The binder covers a patch where an exposed strand runs beside an acidic helix, with hydrophobic side chains and arginines close by. The target is an unannotated protein from an Actinomycetes bacterium, possibly a single domain of it, and the binder is a nanobody, numbered sequentially along its chain.

Target: MLEKHYAPNCQVELVDSSQQALQRFDEISDQGLTAEIIDFQDDLEMYAKQLYARLRQADERKIHTVLAVMPSKGGLGDAIRDRLIKAAASN

Starting nanobody: EVQLVESGGGLVQPGGSLRLSCTASGMDFGYQKTGWYRQAPGNQRELAATINSGGETKYADSVKGRFTISRDKNTVYLQMNSLKPEDTAVYYCHLRGRESPNYLASYWGQGTQVTVSS

Backbone model:
Amino acid sequence: MLEKHYAPNCQVELVDSSQQALQRFDEISDQGLTAEIIDFQDDLEMYAKQLYARLRQADERKIHTVLAVMPSKGGLGDAIRDRLIKAAASN
Amino acid sequence: EVQLVESGGGLVQPGGSLRLSCTASGMDFGYQKTGWYRQAPGNQRELAATINSGGETKYADSVKGRFTISRDKNTVYLQMNSLKPEDTAVYYCHLRGRESPNYLASYWGQGTQVTVSS
């Protein structure tokens, strides 16, 4: 069965702000684990284009946790939020 | 692509000193949070020392007064004095690397072994 959306092996943790993302990044790093932040909340077209490629790259790099900053609701933001919620639930 | 390479580890007597270096390619240490973490056999990797974008340093209580972190544009250093057997570990360089306004990632080196033994 071909996946329409990539289901990552890494943990995807959703955060509400860039500040929350940085705090969580540092907490994860202090435990000796790897993290990445994906924050395209100000460029939703790029978010849509880059999300799955970044998740695949994180899996290739064996990243423990991807911290994804949630975009605001409305328009393309709703679709991106749906994709992020599904990615986080797949773990 | 960002790569971190550690050097300076080795075998040293208790009370001795070592200086670790970590050189970055593909990104500068200058305004990035970076640091040294260590992992002894059977333990989780733990913070030893960090230096943030503003130059503020943080040390684990077990190394305060004995270890000093510093950096220049392309290299971060850990000066380790008064070494003890419990400092024996693999030491890893870590960089909180901002690649763009939209993407920030952890980079870890491969580690350098420090062994403190008589």
């Amino acid at each position: 069965m071909l996946e329409k959306h990539y289901a990552p092996n890494c943990q995807v943790e959703l955060v509400d702000s860039s500040q929350q993302a940085l705090q969580r990044f540092d907490e994860i790093s202090d435990q000796g684990l790897t993290a990445e932040i994906i924050d395209f909340q100000d460029d939703l077209e790029m978010y849509a284009k880059q999300l799955y490629a970044r998740l695949r790259q994180a899996d290739e790099r064996k990243i423990h946790t991807v911290l994804a900053v949630m975009p605001s609701k409305g328009g393309l933001g709703d679709a991106i939020r749906d994709r992020l919620i599904k990615a986080a639930a797949s773990n | 692509e960002v790569q971190l390479v550690e050097s300076g580890g080795g075998l040293v007597q208790p009370g001795g000193s070592l200086r670790l270096s970590c050189t970055a390619s593909g990104m500068d240490f200058g305004y990035q949070k970076t640091g040294w973490y260590r992992q002894a056999p059977g333990n989780q990797r733990e913070l030893a020392a960090t230096i943030n974008s503003g130059g503020e340093t943080k040390y684990a209580d077990s190394v305060k007064g004995r270890f000093t972190i510093s950096r220049d544009k392309n290299t971060v250093y850990l000066q380790m004095n008064s070494l003890k057997p419990e400092d024996t570990a693999v030491y890893y360089c870590h960089l909180r690397g901002r690649e763009s306004p939209n993407y920030l990632a952890s980079y870890w080196g491969q580690g350098t072994q420090v062994t403190v033994s008589s």

The nanobody's CDR3 loop pairs backbone to backbone with target A35, I37 and D39, while its K33 and R96 form salt bridges with target D26 on the helix. All structures and effects here come from computer prediction, not from experiment. Each mutant is built on and compared with the baseline, the best design so far.

What does N102V/L104F do? Binder N102 hydrogen-bonds to target D39 and touches F40, while binder L104 lies against target F25 and I37.

Prediction: The modelled interaction gets much weaker. No reliable placement of the binder emerges, so the contacts cannot say which mutation is responsible.

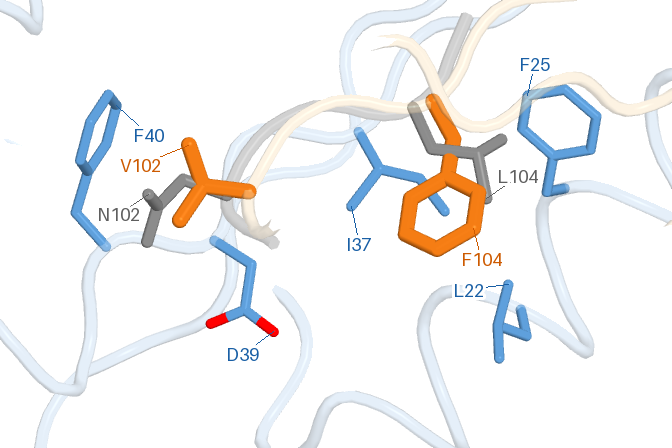
N102V/L104F near target F25, I37, D39 and F40, with old side chains gray, new ones orange and target residues blue. Here and below, any dashes link polar atoms that lie close in one sampled model; the text counts only contacts that most of the models share.

How about N102H/Y103I? Besides N102, this replaces a binder tyrosine that hydrogen-bonds to target E36 and R61 and rests on R54.

Prediction: A predicted gain, and this mutant becomes the baseline. H102 keeps the backbone pairing with target D39 and hydrogen-bonds to D42, while I103 meets target E36, I38, F40 and R54. Added hydrophobic contact may outweigh the lost hydrogen bonds, though neither mutation can be credited alone.

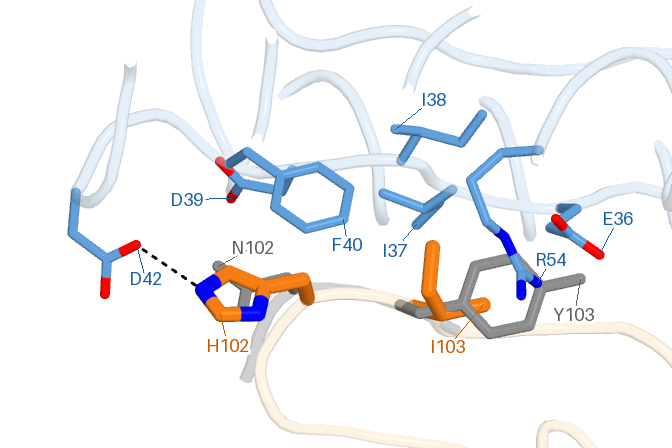
N102H/Y103I among target E36, I38, F40 and D42.

Binder A105 touches target E36. What follows from A105R?

Prediction: The modelled interaction gets much stronger, and R105 is carried forward. It forms a salt bridge with target E36 and lies against R61 and I63. The charge pair and wider packing apparently outweigh its closeness to the target's positive R54 and R61.

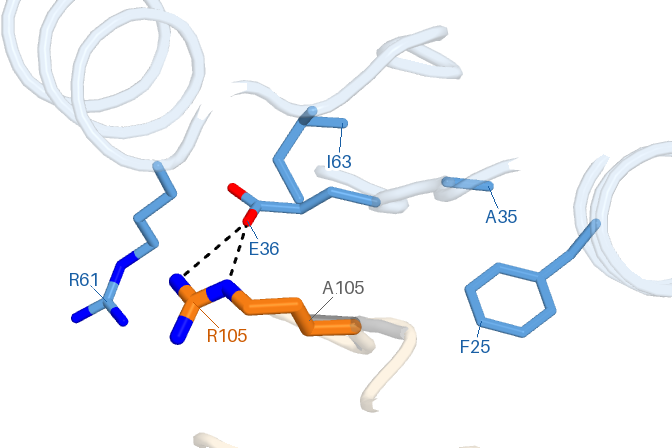
A105R beside target E36, R61 and I63.

Binder K58 has no lasting contact, and L104 now touches only target I37. Where does K58R/L104V lead?

Prediction: To a predicted gain, and both mutations join the baseline. R58 forms a salt bridge with target D30, while V104 keeps the backbone pairing and touches target F25 as well as I37. Either contact could account for the improvement.

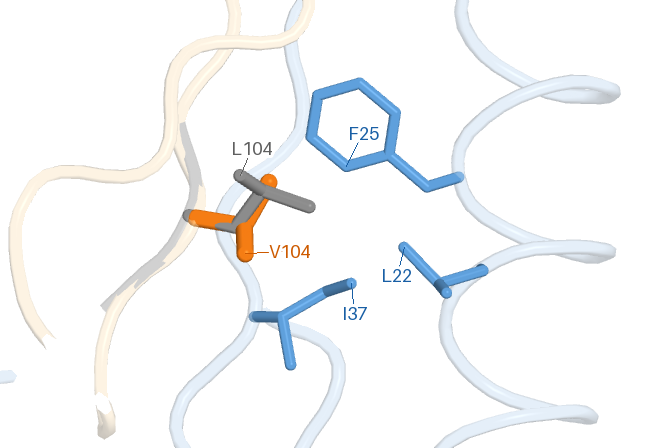
L104V with target L22, F25 and I37.

What happens with H102Y/I103L? Binder H102 contacts target D39 and F40, and binder I103 sits among target E36, I38, F40 and R54.

Prediction: The modelled interaction weakens. Y102 reaches additional target residues, D43 and M46, but L103 retains only target E36. The packing lost at 103 may cost more than the tyrosine adds.

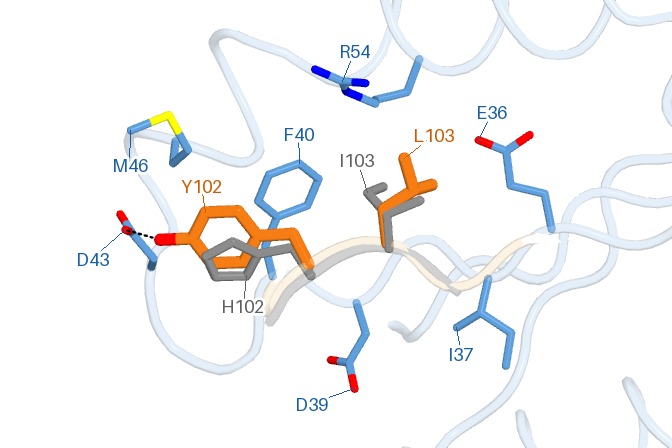
H102Y/I103L near target E36, F40, D43 and M46.

Binder S106 touches target T34 and hydrogen-bonds to the backbone of A35 through both its own backbone and its hydroxyl. Does S106T matter?

Prediction: Predicted binding is about the same, so serine stays. Threonine makes the same contacts, presumably because it also holds a hydroxyl close to the main chain.

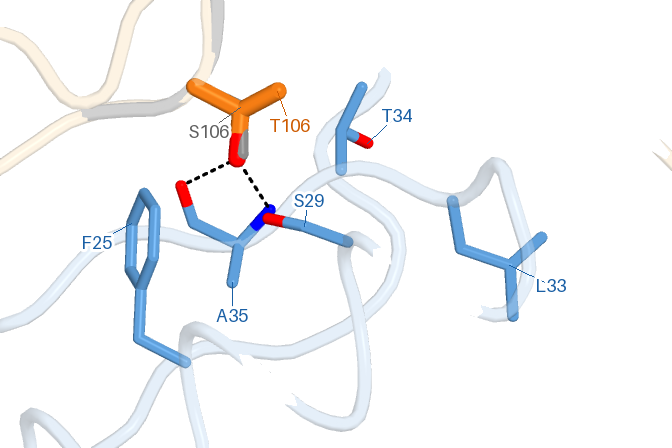
S106T beside target T34 and A35.

And S106R, at that same contact with target T34 and A35?

Prediction: A large predicted loss. The binder can no longer be placed with confidence; a long, charged side chain probably fits poorly where the backbones lie so close.

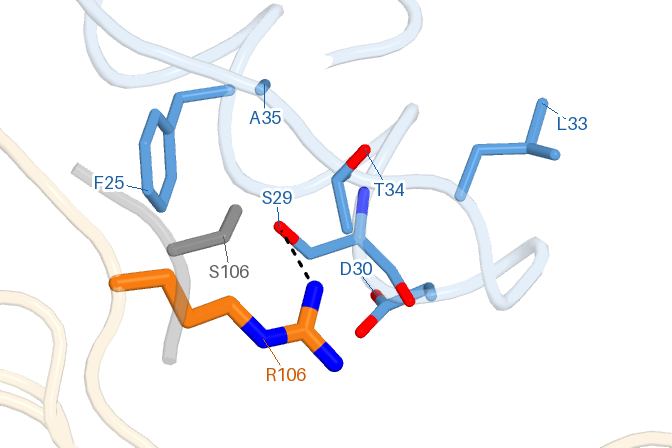
S106R near target S29, T34 and A35.

What comes of R96F/I103P? Binder R96 pairs with target D26 and leans on L22 and F25, while binder I103 covers the patch around target I38 and F40.

Prediction: The modelled interaction becomes far weaker, with no dependable structure to inspect. Phenylalanine cannot form the salt bridge and proline may distort the paired strand, but their effects cannot be separated.

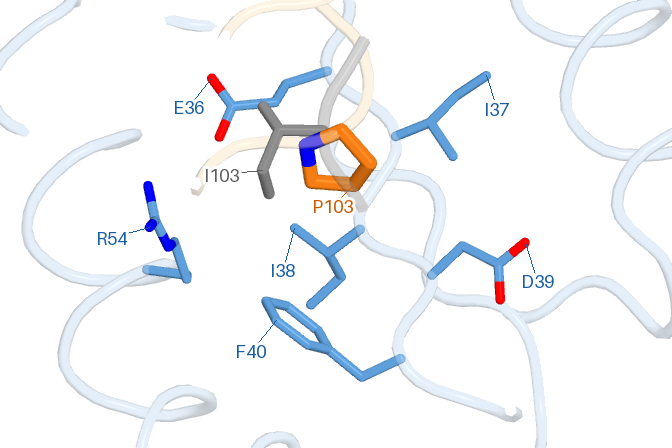
I103P laid onto the earlier design's pose, near target E36, I38, F40 and R54.

Binder K33 and R105 form salt bridges with target D26 and E36, respectively. How does K33L/R105Q fare?

Prediction: The predicted loss is large. L33 only grazes target D26, and Q105 touches target E36 without a charge to offer. Removing both salt bridges is the likely cause.

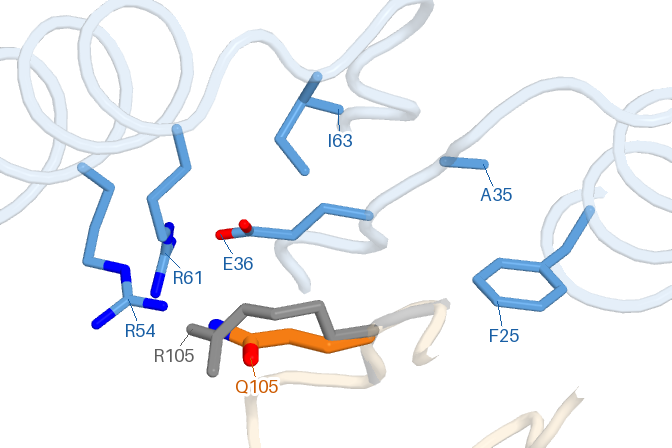
R105Q with target E36, R54 and R61.

What about R58N/I103P, which changes the binder's salt bridge to target D30 and its contact around target I38 and F40?

Prediction: A much weaker modelled interaction, and an uncertain binding position. Both mutants containing P103 behave this way, which casts suspicion on proline without isolating it.

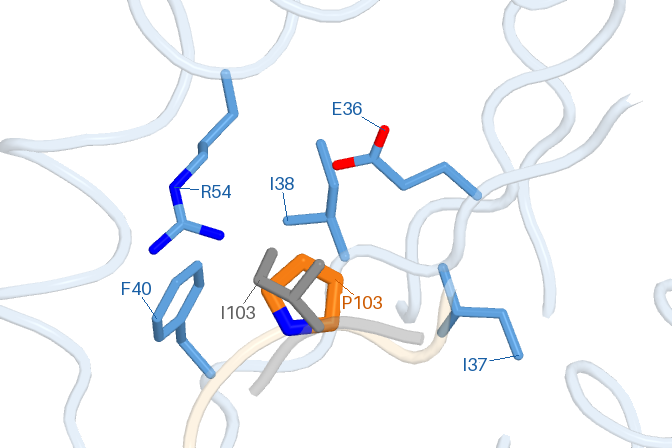
I103P among target E36, I38, F40 and R54.

What if R58Y alone replaces the binder arginine paired with target D30?

Prediction: The modelled interaction holds steady, and the baseline keeps R58. Tyrosine makes no persistent contact, so this salt bridge appears dispensable. That points to L104V as the likelier source of the gain from K58R/L104V.

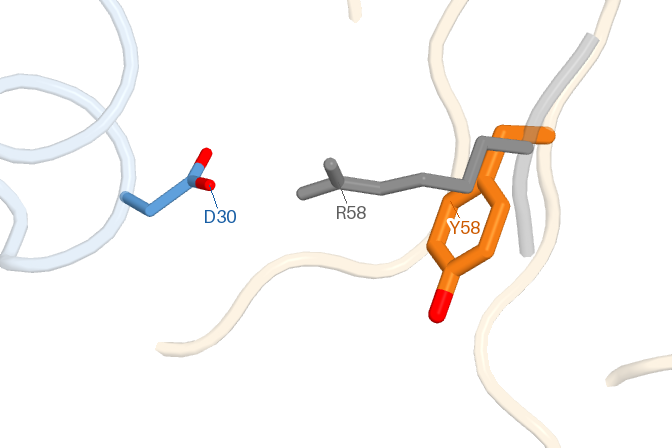
R58Y and target D30.

Binder I103 touches target E36, I38, F40 and R54, and binder S106 bonds to target A35. What is the effect of I103Y/S106G?

Prediction: A large predicted loss. Y103 keeps only target I38 and R54, and G106 loses the hydrogen bonds to target A35. The paired strand may be loosening at both places.

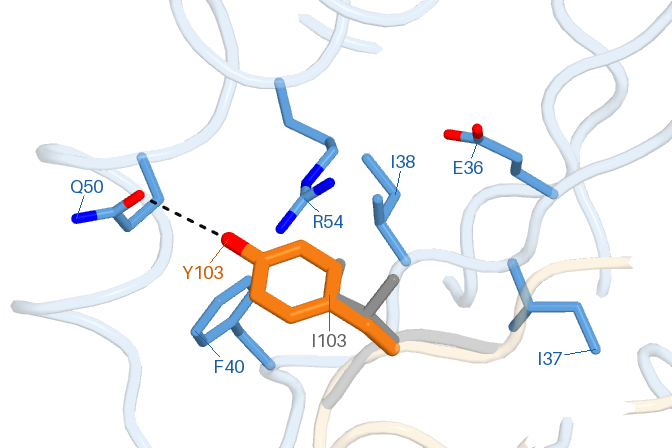
I103Y near target I38, F40 and R54.

Returning to binder R58 and its salt bridge with target D30, what does R58F do?

Prediction: There is no appreciable predicted change, and the baseline stands. Phenylalanine also finds no regular partner, again suggesting that this position contributes little.

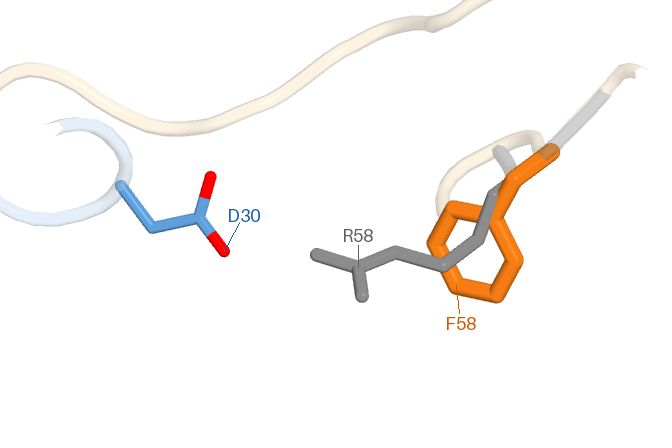
R58F and target D30.

How does S106D play out, given the binder serine's bonds to the backbone of target A35?

Prediction: The modelled interaction weakens sharply. Aspartate hydrogen-bonds to target S29 and A35, but the backbone-to-backbone pairing is gone, and binder W108 loses target G32 and L33. Accommodating a carboxylate seems to disturb this end of the interface.

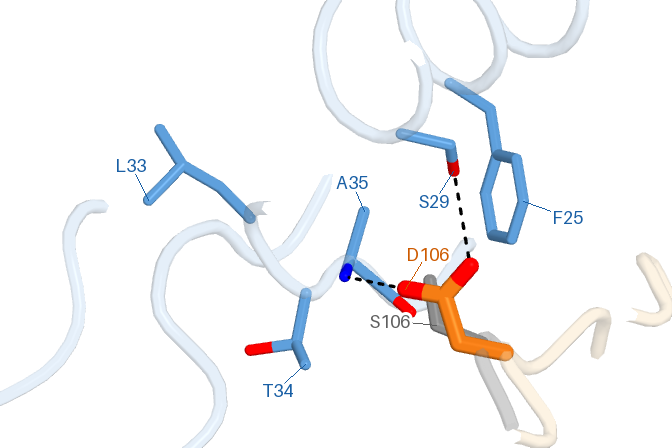
S106D beside target F25, S29, T34 and A35.

What should we expect of I103L/R105M? Binder I103 and R105 both touch target E36, the arginine through a salt bridge.

Prediction: A predicted loss. M105 still rests against target E36 and R61 but cannot pair charges, and L103 loses target E36 while keeping its other neighbours. Packing alone probably cannot replace the arginine, although leucine may share the blame.

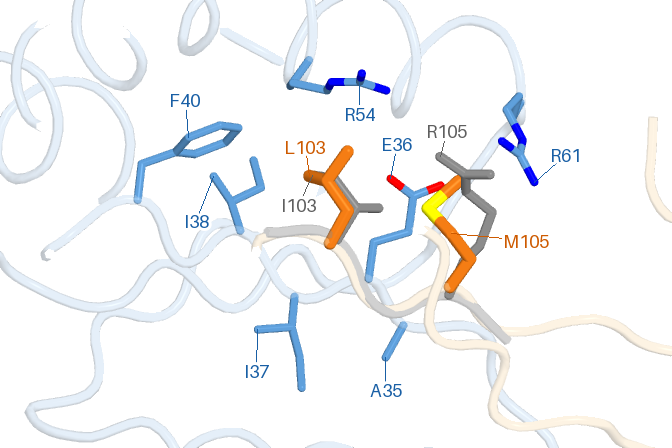
I103L/R105M with target E36, I38, F40, R54 and R61.

Binder P101 only brushes target D39. Does P101L make a difference?

Prediction: The modelled interaction is essentially unchanged, and proline remains. Leucine merely skims target D39 and D42, as if the position lies outside the working interface.

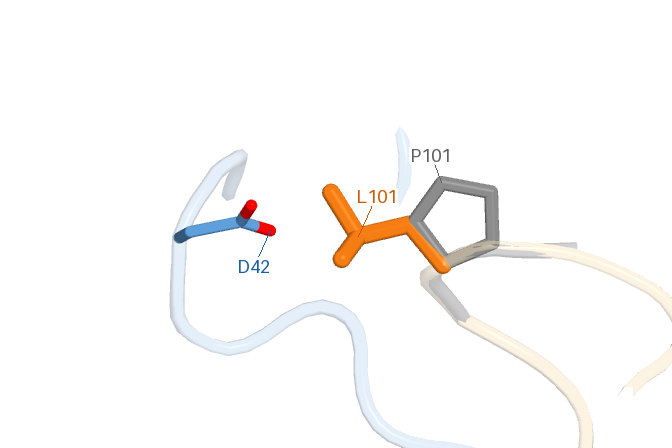
P101L near target D42.

Where does R96A/S106G leave us? Binder R96 contacts target L22, F25 and D26, and binder S106 contacts target T34 and A35.

Prediction: With a weaker modelled interaction. A96 touches only target F25; G106 keeps its backbone pairing with target A35 this time but has no hydroxyl. The missing salt bridge and side-chain hydrogen bond may both contribute.

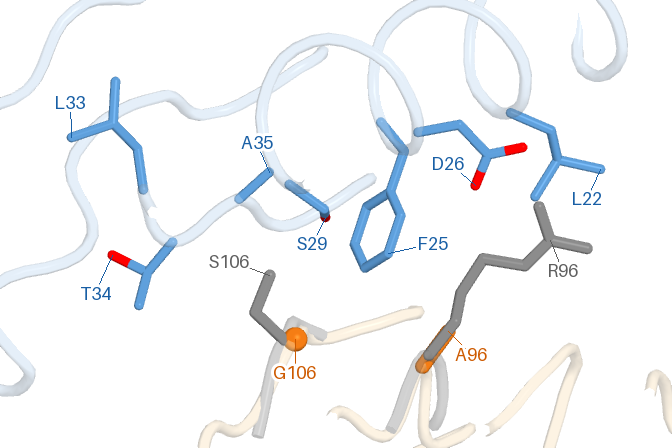
R96A/S106G among target L22, F25, D26, T34 and A35.

Binder V104 sits against target F25 and I37. What changes with V104I?

Prediction: Neither a predicted gain nor a loss, so valine stays. Isoleucine preserves the packing and backbone pairing, plausibly because both residues are beta-branched and suit a strand.

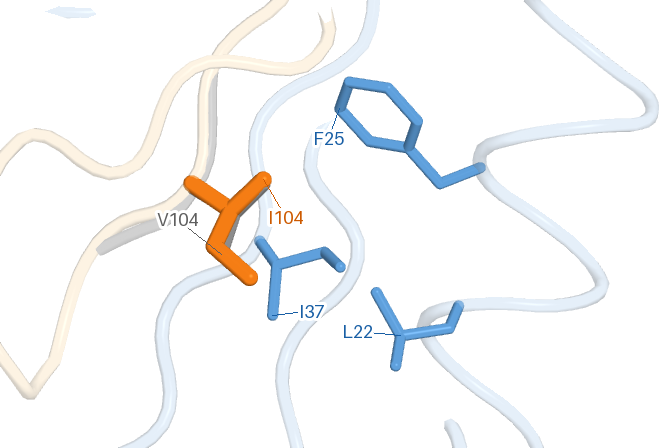
V104I with target L22, F25 and I37.

What results from K33R/I103E? Binder K33 pairs with target D26, and binder I103 touches target E36, I38, F40 and R54.

Prediction: The modelled interaction gets weaker. R33 adds a salt bridge to target D30 and E103 forms one with target R54, but the other contacts at 103 disappear. The new charge pairs probably fail to repay the lost hydrophobic packing.

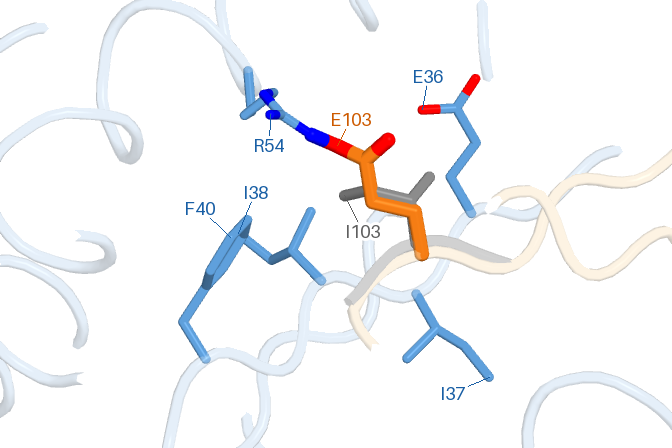
I103E near target E36, I38, F40 and R54.

The best design overall carries K58R/N102H/Y103I/L104V/A105R, with a confidently modelled interface and a large predicted gain over the start.

Final nanobody: EVQLVESGGGLVQPGGSLRLSCTASGMDFGYQKTGWYRQAPGNQRELAATINSGGETRYADSVKGRFTISRDKNTVYLQMNSLKPEDTAVYYCHLRGRESPHIVRSYWGQGTQVTVSS

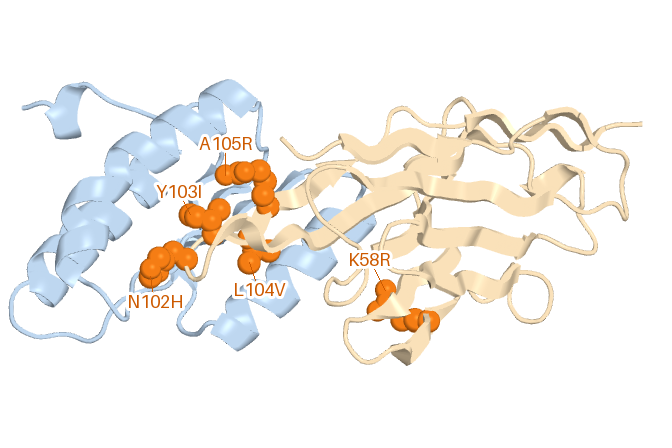
The final complex, with the target pale blue, the binder pale orange and side chains that differ from the start as orange spheres.

So what does this target want? The predictions favor a CDR3 whose positions 102, 104 and 106 pair with the backbone of target D39, I37 and A35. Along that stretch they favor arginine at 105 against target E36, the clearest single improvement; isoleucine at 103 over target I38 and F40, with histidine beside it at 102; valine or isoleucine at 104 against target F25; and serine or threonine at 106. Positive residues at binder 33 and 96, facing target D26, look worth keeping, though they change only alongside other mutations. Binder 58 and 101 appear more tolerant.

The predictions argue against arginine or aspartate at 106 and, less directly, against glycine there, proline at 103, or trading the hydrophobic contact at 103 for a salt bridge.